Mutations in a nanobody directed at a putative Xre family DNA-binding protein

The target was a putative Xre family DNA-binding protein from Dermatophilaceae.

Target sequence: MATFRGVIGSPEELGDAIRQGREIQGWSQRELAARLGVTQKWLWELEQGKPGLLMERLFAALREVDVTLNAEFRDPSYDDPVS

Starting nanobody, numbered sequentially like the target: QVQLVESGGGLVQPGGRLRLSCAASGFDLSTVGSQWYRQSPGTERELVAAILKSGRFFDYGDSVKGRFTISRDNAKTTVYLEMNSLKPEDTATYYCSAREGRTRYWGRGTQVTVSS

Structure prediction before any mutation:
Amino acid sequence: MATFRGVIGSPEELGDAIRQGREIQGWSQRELAARLGVTQKWLWELEQGKPGLLMERLFAALREVDVTLNAEFRDPSYDDPVS
Amino acid sequence: QVQLVESGGGLVQPGGRLRLSCAASGFDLSTVGSQWYRQSPGTERELVAAILKSGRFFDYGDSVKGRFTISRDNAKTTVYLEMNSLKPEDTATYYCSAREGRTRYWGRGTQVTVSS
Repeated sequence: MATFRGVIGSPEELGDAIRQGREIQGWSQRELAARLGVTQKWLWELEQGKPGLLMERLFAALREVDVTLNAEFRDPSYDDPVS
Repeated sequence: QVQLVESGGGLVQPGGRLRLSCAASGFDLSTVGSQWYRQSPGTERELVAAILKSGRFFDYGDSVKGRFTISRDNAKTTVYLEMNSLKPEDTATYYCSAREGRTRYWGRGTQVTVSS
């Protein structure tokens, strides 16, 4: 079973997780932005970890109350293992 | 050209620890996923640990979860496998692997033997 996991503790790490999930789907930033109804610039900023004030406050709050977010990705091919 | 060279294997007592290193040359590790596999005589290679190209997402074989940790150095030239609480069942040749696109590269392997 190929299930990848990582901790998300900052806007930068959240952006990395979103980009990784998008790439697993095979989508461009433009395609994901269209699916979400947002501009490509907005998605680019999200993936780069350039959050607005909301995101900064969100992660600050999580840190204060010791709540940890985790990402989980399934890779159904996992086409590496043995051959 | 990618070249992967493992080091850090050896003989250790049960409950011991080792740190394996895999030196990569020929490209930046941020462009590939990296993995550790192991193989005992008469068995197929099995996945031990994997790290995605961002360096932040991981998978582990069930038998090593909580005992082994895959990581990557800041310069992105070396992948590590920290092995703690070693058991005789961990005895195997350990191989570093990286995948670029559809091409997979393997190191030559390093032997780990856990024996009292």

All structures and binding effects described here were computed, not measured, and may be mistaken.

The starting nanobody served as the template, the best design so far, against which a mutation was judged. The first step was A50D, in CDR2, where the alanine had rested against F4 of the target. The mutation was predicted to be strongly deleterious. The variant could not be placed on the target with confidence, so its contacts were unknown. A likely cause was the cost of burying a carboxylate beside a phenyl ring, which offers little to replace the water that a charged group gives up.

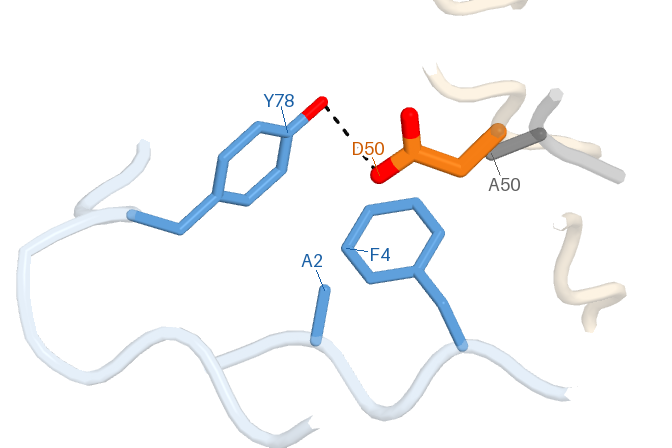
The A50D site, with the old side chain in gray, the new one in orange and target residues A2, F4 and Y78 in blue. Throughout, dashed lines are the polar contacts of just the one model drawn; the text goes by what most predictions agree on, which may be fewer bonds.

The second step, F57V, changed a CDR2 phenylalanine whose ring lay against R5, G6, A17, A71 and F73 of the target. Computed binding went down sharply, and no reliable complex emerged. Valine is hydrophobic but short, and it probably could not span a surface formed by both strand and helix residues of the target.

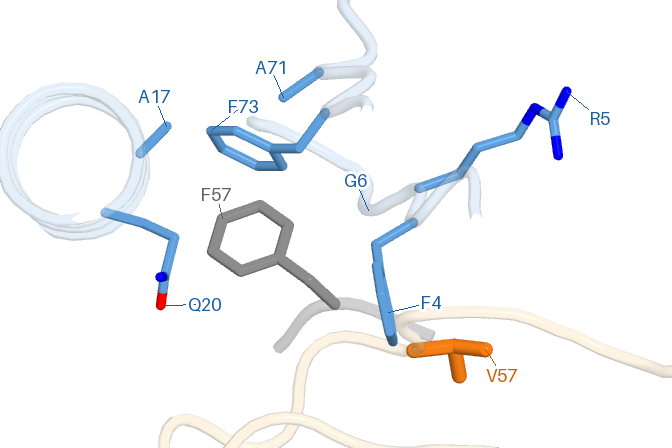
F57V laid onto the template's pose, among target residues F4, R5, G6, A17, Q20, A71 and F73.

F57S exchanged the same ring, with the same target neighbors, for serine. This variant was a much poorer predicted binder than the template, and its binding mode was also unresolved. With a small nonpolar residue and a small polar one faring alike, the loss of the broad aromatic surface was the simplest explanation.

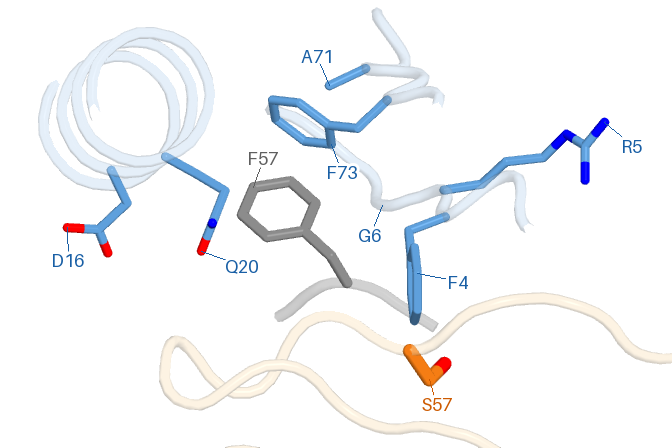
F57S laid onto the template's pose, with target residues including R5, G6, A71 and F73.

The next mutation, F58L, concerned a CDR2 residue whose main chain was hydrogen bonded to the main chain of target R5. It was predicted to be harmful. No dependable arrangement of the two proteins was found. Leucine has the same backbone groups as phenylalanine, so the original contact did not explain the result, although the side chain might have helped to hold that backbone in position.

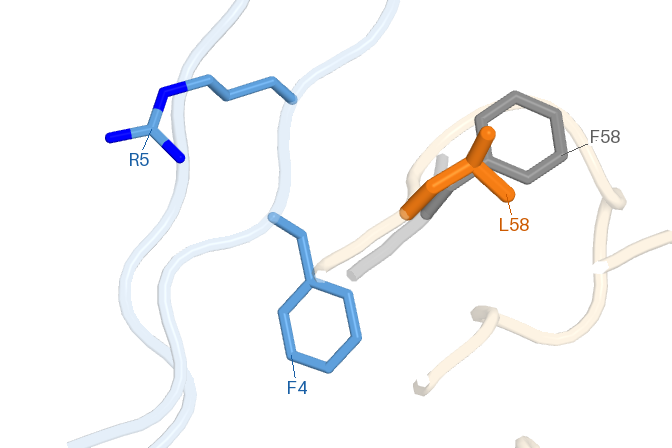
The F58L mutation beside target residues F4 and R5.

L52I replaced a CDR2 leucine, which touched target F4 and Q20, with its isomer. The change was expected to reduce affinity, and the modelled complex was too uncertain for contacts to be read. Since size and hydrophobicity were conserved, shape was the probable cause. Isoleucine branches at the beta carbon, which puts its bulk nearer the backbone.

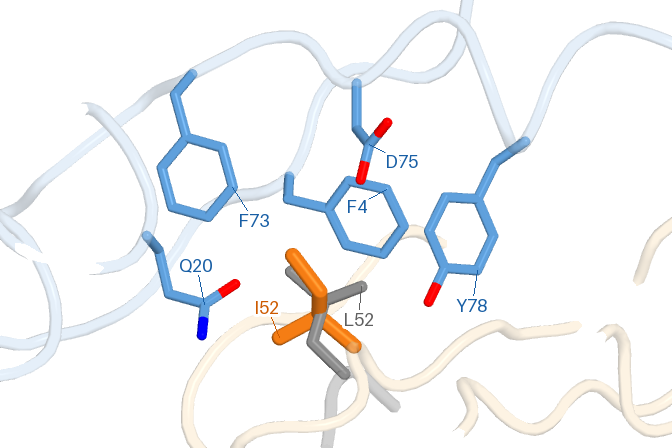
L52I with target residues F4, Q20, F73, D75 and Y78.

In the following step, L52M, the leucine next to target F4 and Q20 became methionine. This was predicted to be neutral, and the template kept its leucine. Methionine preserved both contacts and also reached I24 and F73 of the target. Its unbranched chain apparently adapted to the site, but the added contacts brought no net gain, perhaps because ordering a flexible side chain carries a cost.

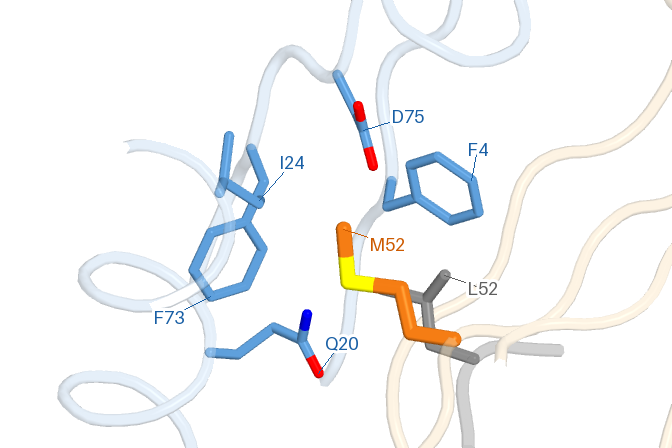
L52M with target residues F4, Q20, I24, F73 and D75.

F58W put a larger ring system on the residue that shared a backbone hydrogen bond with target R5. Computed binding fell steeply, and the variant had no trustworthy position on the target. Aromatic character was evidently not enough here, and the indole may have been too bulky for the local backbone to keep its alignment.

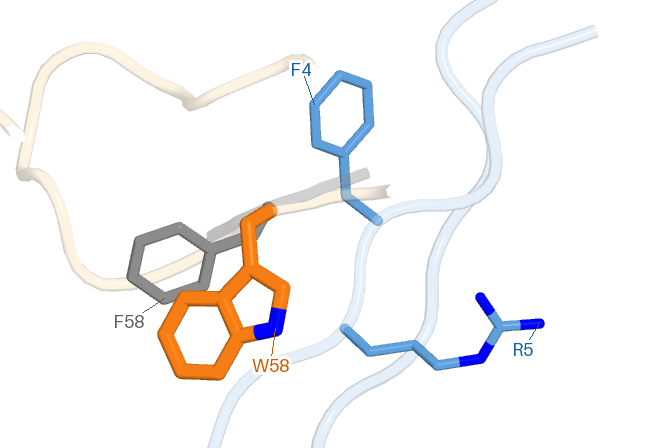
The F58W mutation beside target residues F4 and R5.

A50I enlarged the alanine that lay against target F4 while keeping it nonpolar. The mutation was predicted to be very harmful, and it yielded no credible complex. Read together with A50D, this suggested that charge was not the only difficulty at position 50. There was probably room for little more than a methyl group.

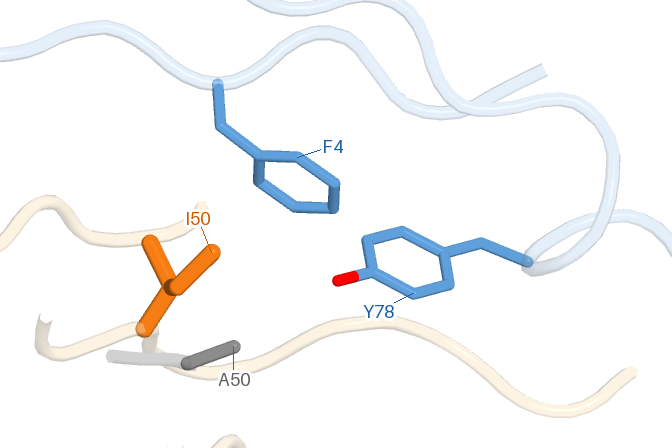
A50I with target residues F4 and Y78.

With F58M, the phenylalanine paired with the backbone of target R5 gave way to methionine. The change was predicted to be harmless, but it offered no advantage and was not retained. The backbone bond persisted, while binder S54 gained a hydrogen bond to target D16 and binder D59 a salt bridge to target R5. Methionine, being long and pliable, may have filled the space of the phenyl ring in a way that leucine and tryptophan could not.

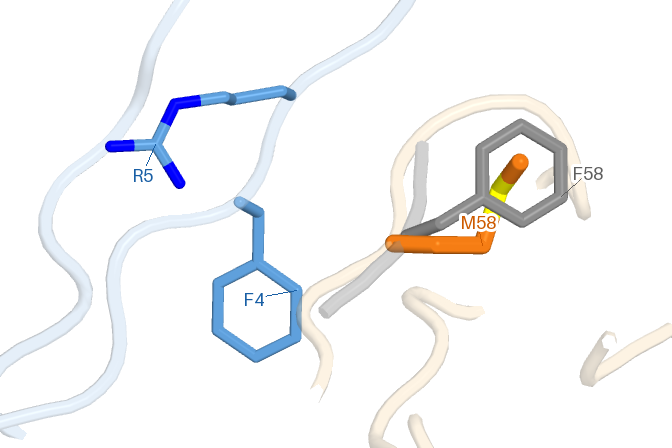
The F58M mutation beside target residues F4 and R5.

D59N converted a CDR2 aspartate, in contact with T3 and F4 of the target, into its amide. The mutation was predicted to be beneficial, and this variant became the template. N59 kept both contacts and added a hydrogen bond to the backbone of target T3. Farther away, binder R99 in CDR3 formed one with target S77. Unlike a carboxylate, an amide can donate a hydrogen bond as well as accept one, and it is less costly to remove from water. Both properties plausibly suited a position against a target strand.

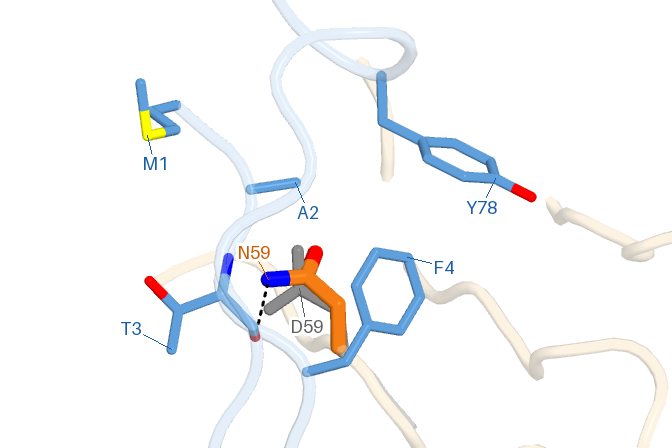
D59N with target residues M1, A2, T3, F4 and Y78.

On this template, L52A shortened a leucine that now touched target Y78 as well as F4 and Q20. The result was a far poorer predicted binder. Alanine reached only F4, and binder W106 lost contact with target V82. New contacts appeared, from binder A50 to target Y78, binder F57 to target F4 and binder R104 to the backbone of target S77, but they did not compensate. The leucine had probably filled a space that a methyl group left partly empty.

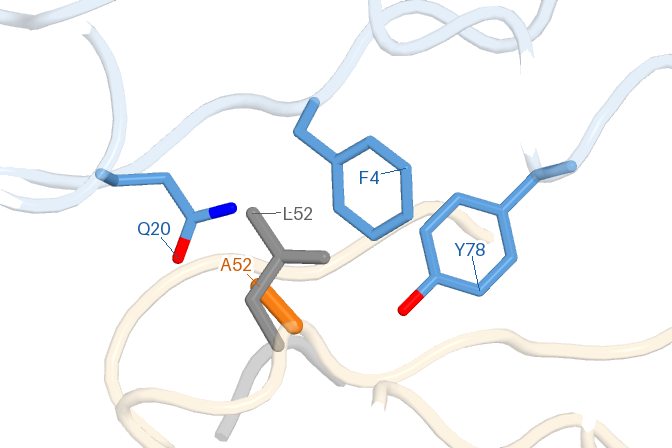
L52A with target residues F4, Q20 and Y78.

F58L was then tried in the presence of N59, with the phenylalanine still bonded through its backbone to target R5. Computed binding went down. This time the complex could be examined, and it showed that L58 kept the backbone bond while binder R99 lost its hydrogen bond to target S77. The effect of the side chain therefore seemed indirect, possibly a small shift in how the nanobody sat.

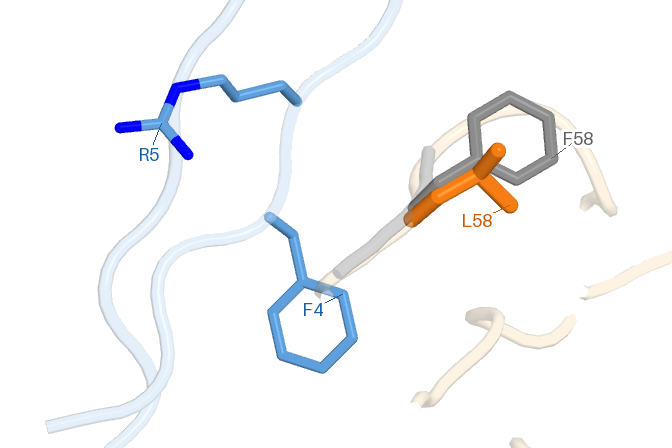
F58L in the N59 background, beside target residues F4 and R5.

The next step was F57W. In the current template the phenylalanine touched target R5, G6, D16, A17, Q20, A71 and F73. The mutation was expected to enhance affinity, and it was carried forward. Tryptophan gave up R5, kept the other neighbors, reached target I8 and formed a hydrogen bond with target D16. Binder S54 also bonded to D16, although binder R56 lost its packing and salt bridge with target E13, and binder Y37 parted from target V82. The indole probably suited this site because it combines a wider nonpolar face with an NH group able to donate to a carboxylate.

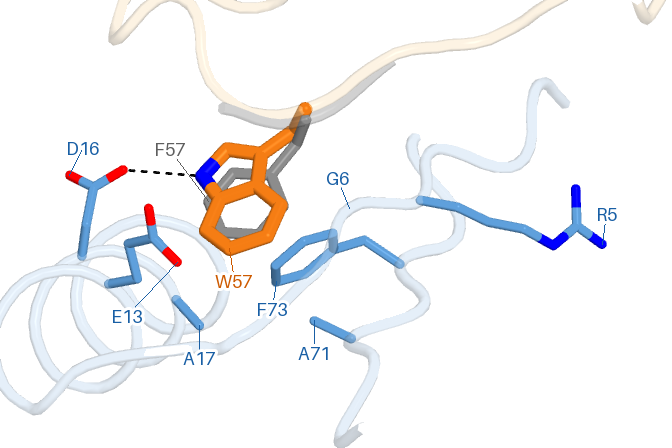
F57W among target residues R5, G6, E13, D16, A17, A71 and F73.

G33S added a side chain in CDR1, where glycine had only grazed target Y78. Computed binding went up, and the serine joined N59 and W57 in the template. S33 made a hydrogen bond to target Y78. Binder Y37 regained target V82, binder N59 reached target A2, and binder R99 exchanged a hydrogen bond to the backbone of target S77 for one to its side chain. A small hydroxyl-bearing residue apparently closed the gap to the tyrosine without crowding it, though the other adjustments may have contributed.

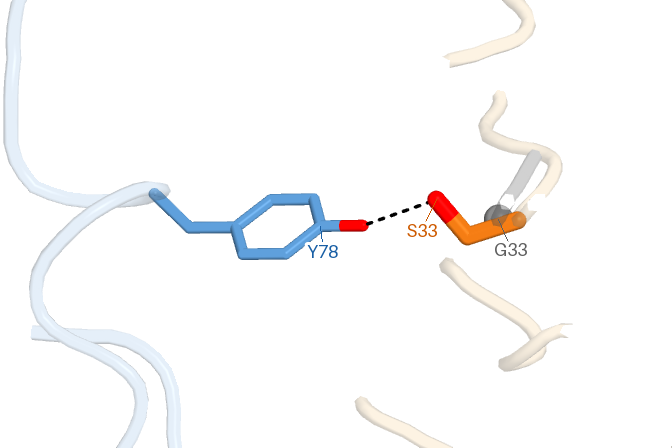
The G33S mutation beside target residue Y78.

F58S removed the ring from the residue whose backbone met that of target R5. It was predicted to be deleterious and was set aside. The backbone bond survived, and binder R99 even made additional contacts with target S77, so the contacts did not account for the decline. As with the other substitutions at position 58, the side chain may have mattered through the support it gave to the nanobody's own structure.

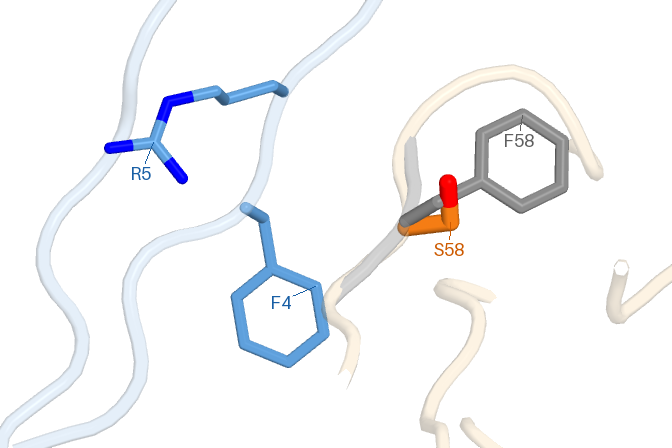
The F58S mutation beside target residues F4 and R5.

W57F put phenylalanine back in place of the tryptophan, which lay against target G6, I8, D16, A17, Q20, A71 and F73 and was hydrogen bonded to D16. The reversion was expected to reduce affinity greatly. Phenylalanine recovered target R5 but lost I8, and the hydrogen bonds to target D16 from binder positions 57 and 54 both disappeared, although S54 still touched it. New salt bridges from binder R56 to target E12 and E13 did not make up the difference. This supported the inference that the indole's packing and the bonds to D16 were worth more than those ion pairs.

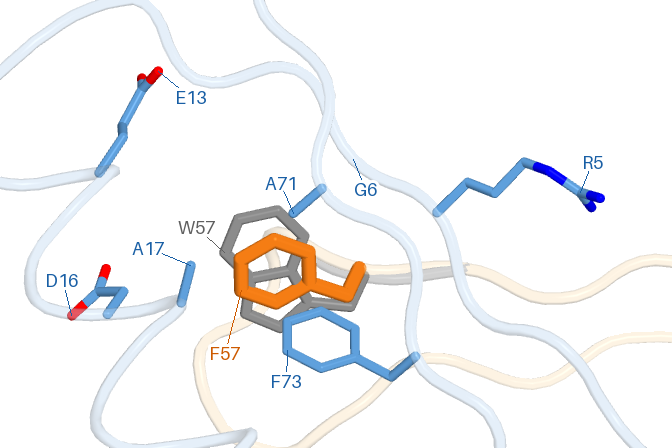
W57F among target residues R5, G6, E13, D16, A17, A71 and F73.

L52I was revisited on the template carrying S33, W57 and N59, where the leucine contacted target F4, Q20 and Y78. The variant was a poorer predicted binder, so leucine stayed. Isoleucine held F4 and Q20 but missed Y78, while binder W57 picked up target F4 and R5 and no longer packed against D16. Branching near the backbone probably changed the reach of residue 52 and disturbed the fit of the tryptophan.

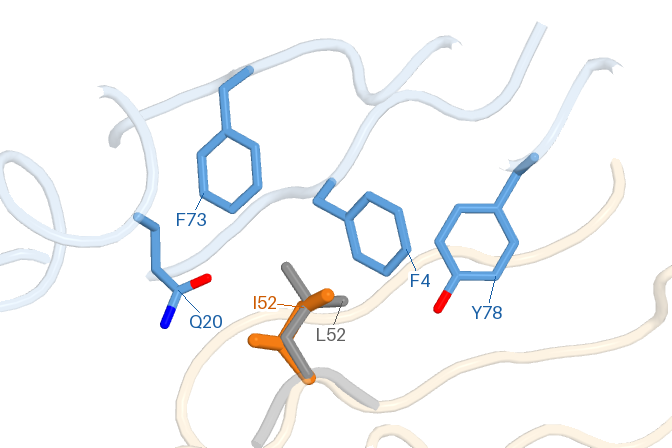
L52I in the S33, W57 and N59 background, with target residues F4, Q20, F73 and Y78.

The best design overall carried G33S, F57W and D59N. It was a far better predicted binder than the starting nanobody, and its interface was modelled with confidence.

Final sequence: QVQLVESGGGLVQPGGRLRLSCAASGFDLSTVSSQWYRQSPGTERELVAAILKSGRWFNYGDSVKGRFTISRDNAKTTVYLEMNSLKPEDTATYYCSAREGRTRYWGRGTQVTVSS

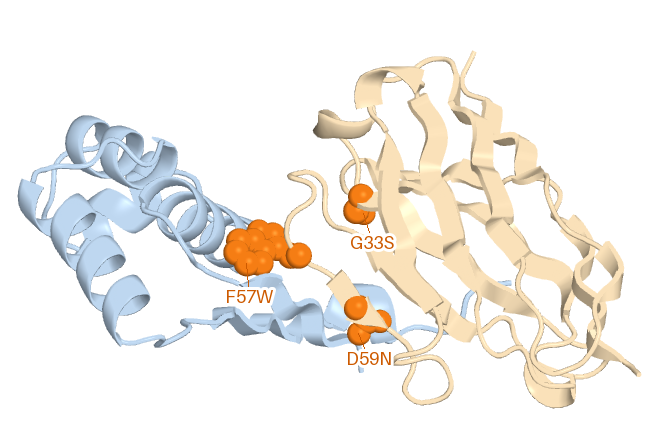
The whole final complex, with the target in pale blue, the binder in pale orange and the side chains that differ from the start as orange spheres.

Taken together, the predictions favored an interface built mainly on CDR2. Its center was a large aromatic residue at binder position 57, preferably tryptophan, which covered the target surface around G6, I8, A17, A71 and F73 and joined binder S54 in hydrogen bonding to target D16. Beside target F4, they favored alanine at binder position 50 and leucine at 52, with methionine an equal alternative at 52 in the starting design. Binder position 58 paired with the backbone of target R5 and did best with phenylalanine or methionine. Uncharged hydrogen bonding groups were preferred at binder positions 59 and 33, with asparagine facing the backbone of target T3 and serine facing target Y78. Salt bridges from binder K53 and R56 to target E23 and D16, and framework contacts with target Y78 and V82, were also present in the final model, but were not tested by mutation.

The predictions disfavored aspartate or a bulky residue at binder position 50, truncation or beta branching at 52, small side chains at 57, and leucine, serine or tryptophan at 58. Extra contacts alone were a poor guide to computed binding, which rose when the existing hydrophobic fit was preserved or extended and a side chain added a hydrogen bond to a target group already within reach.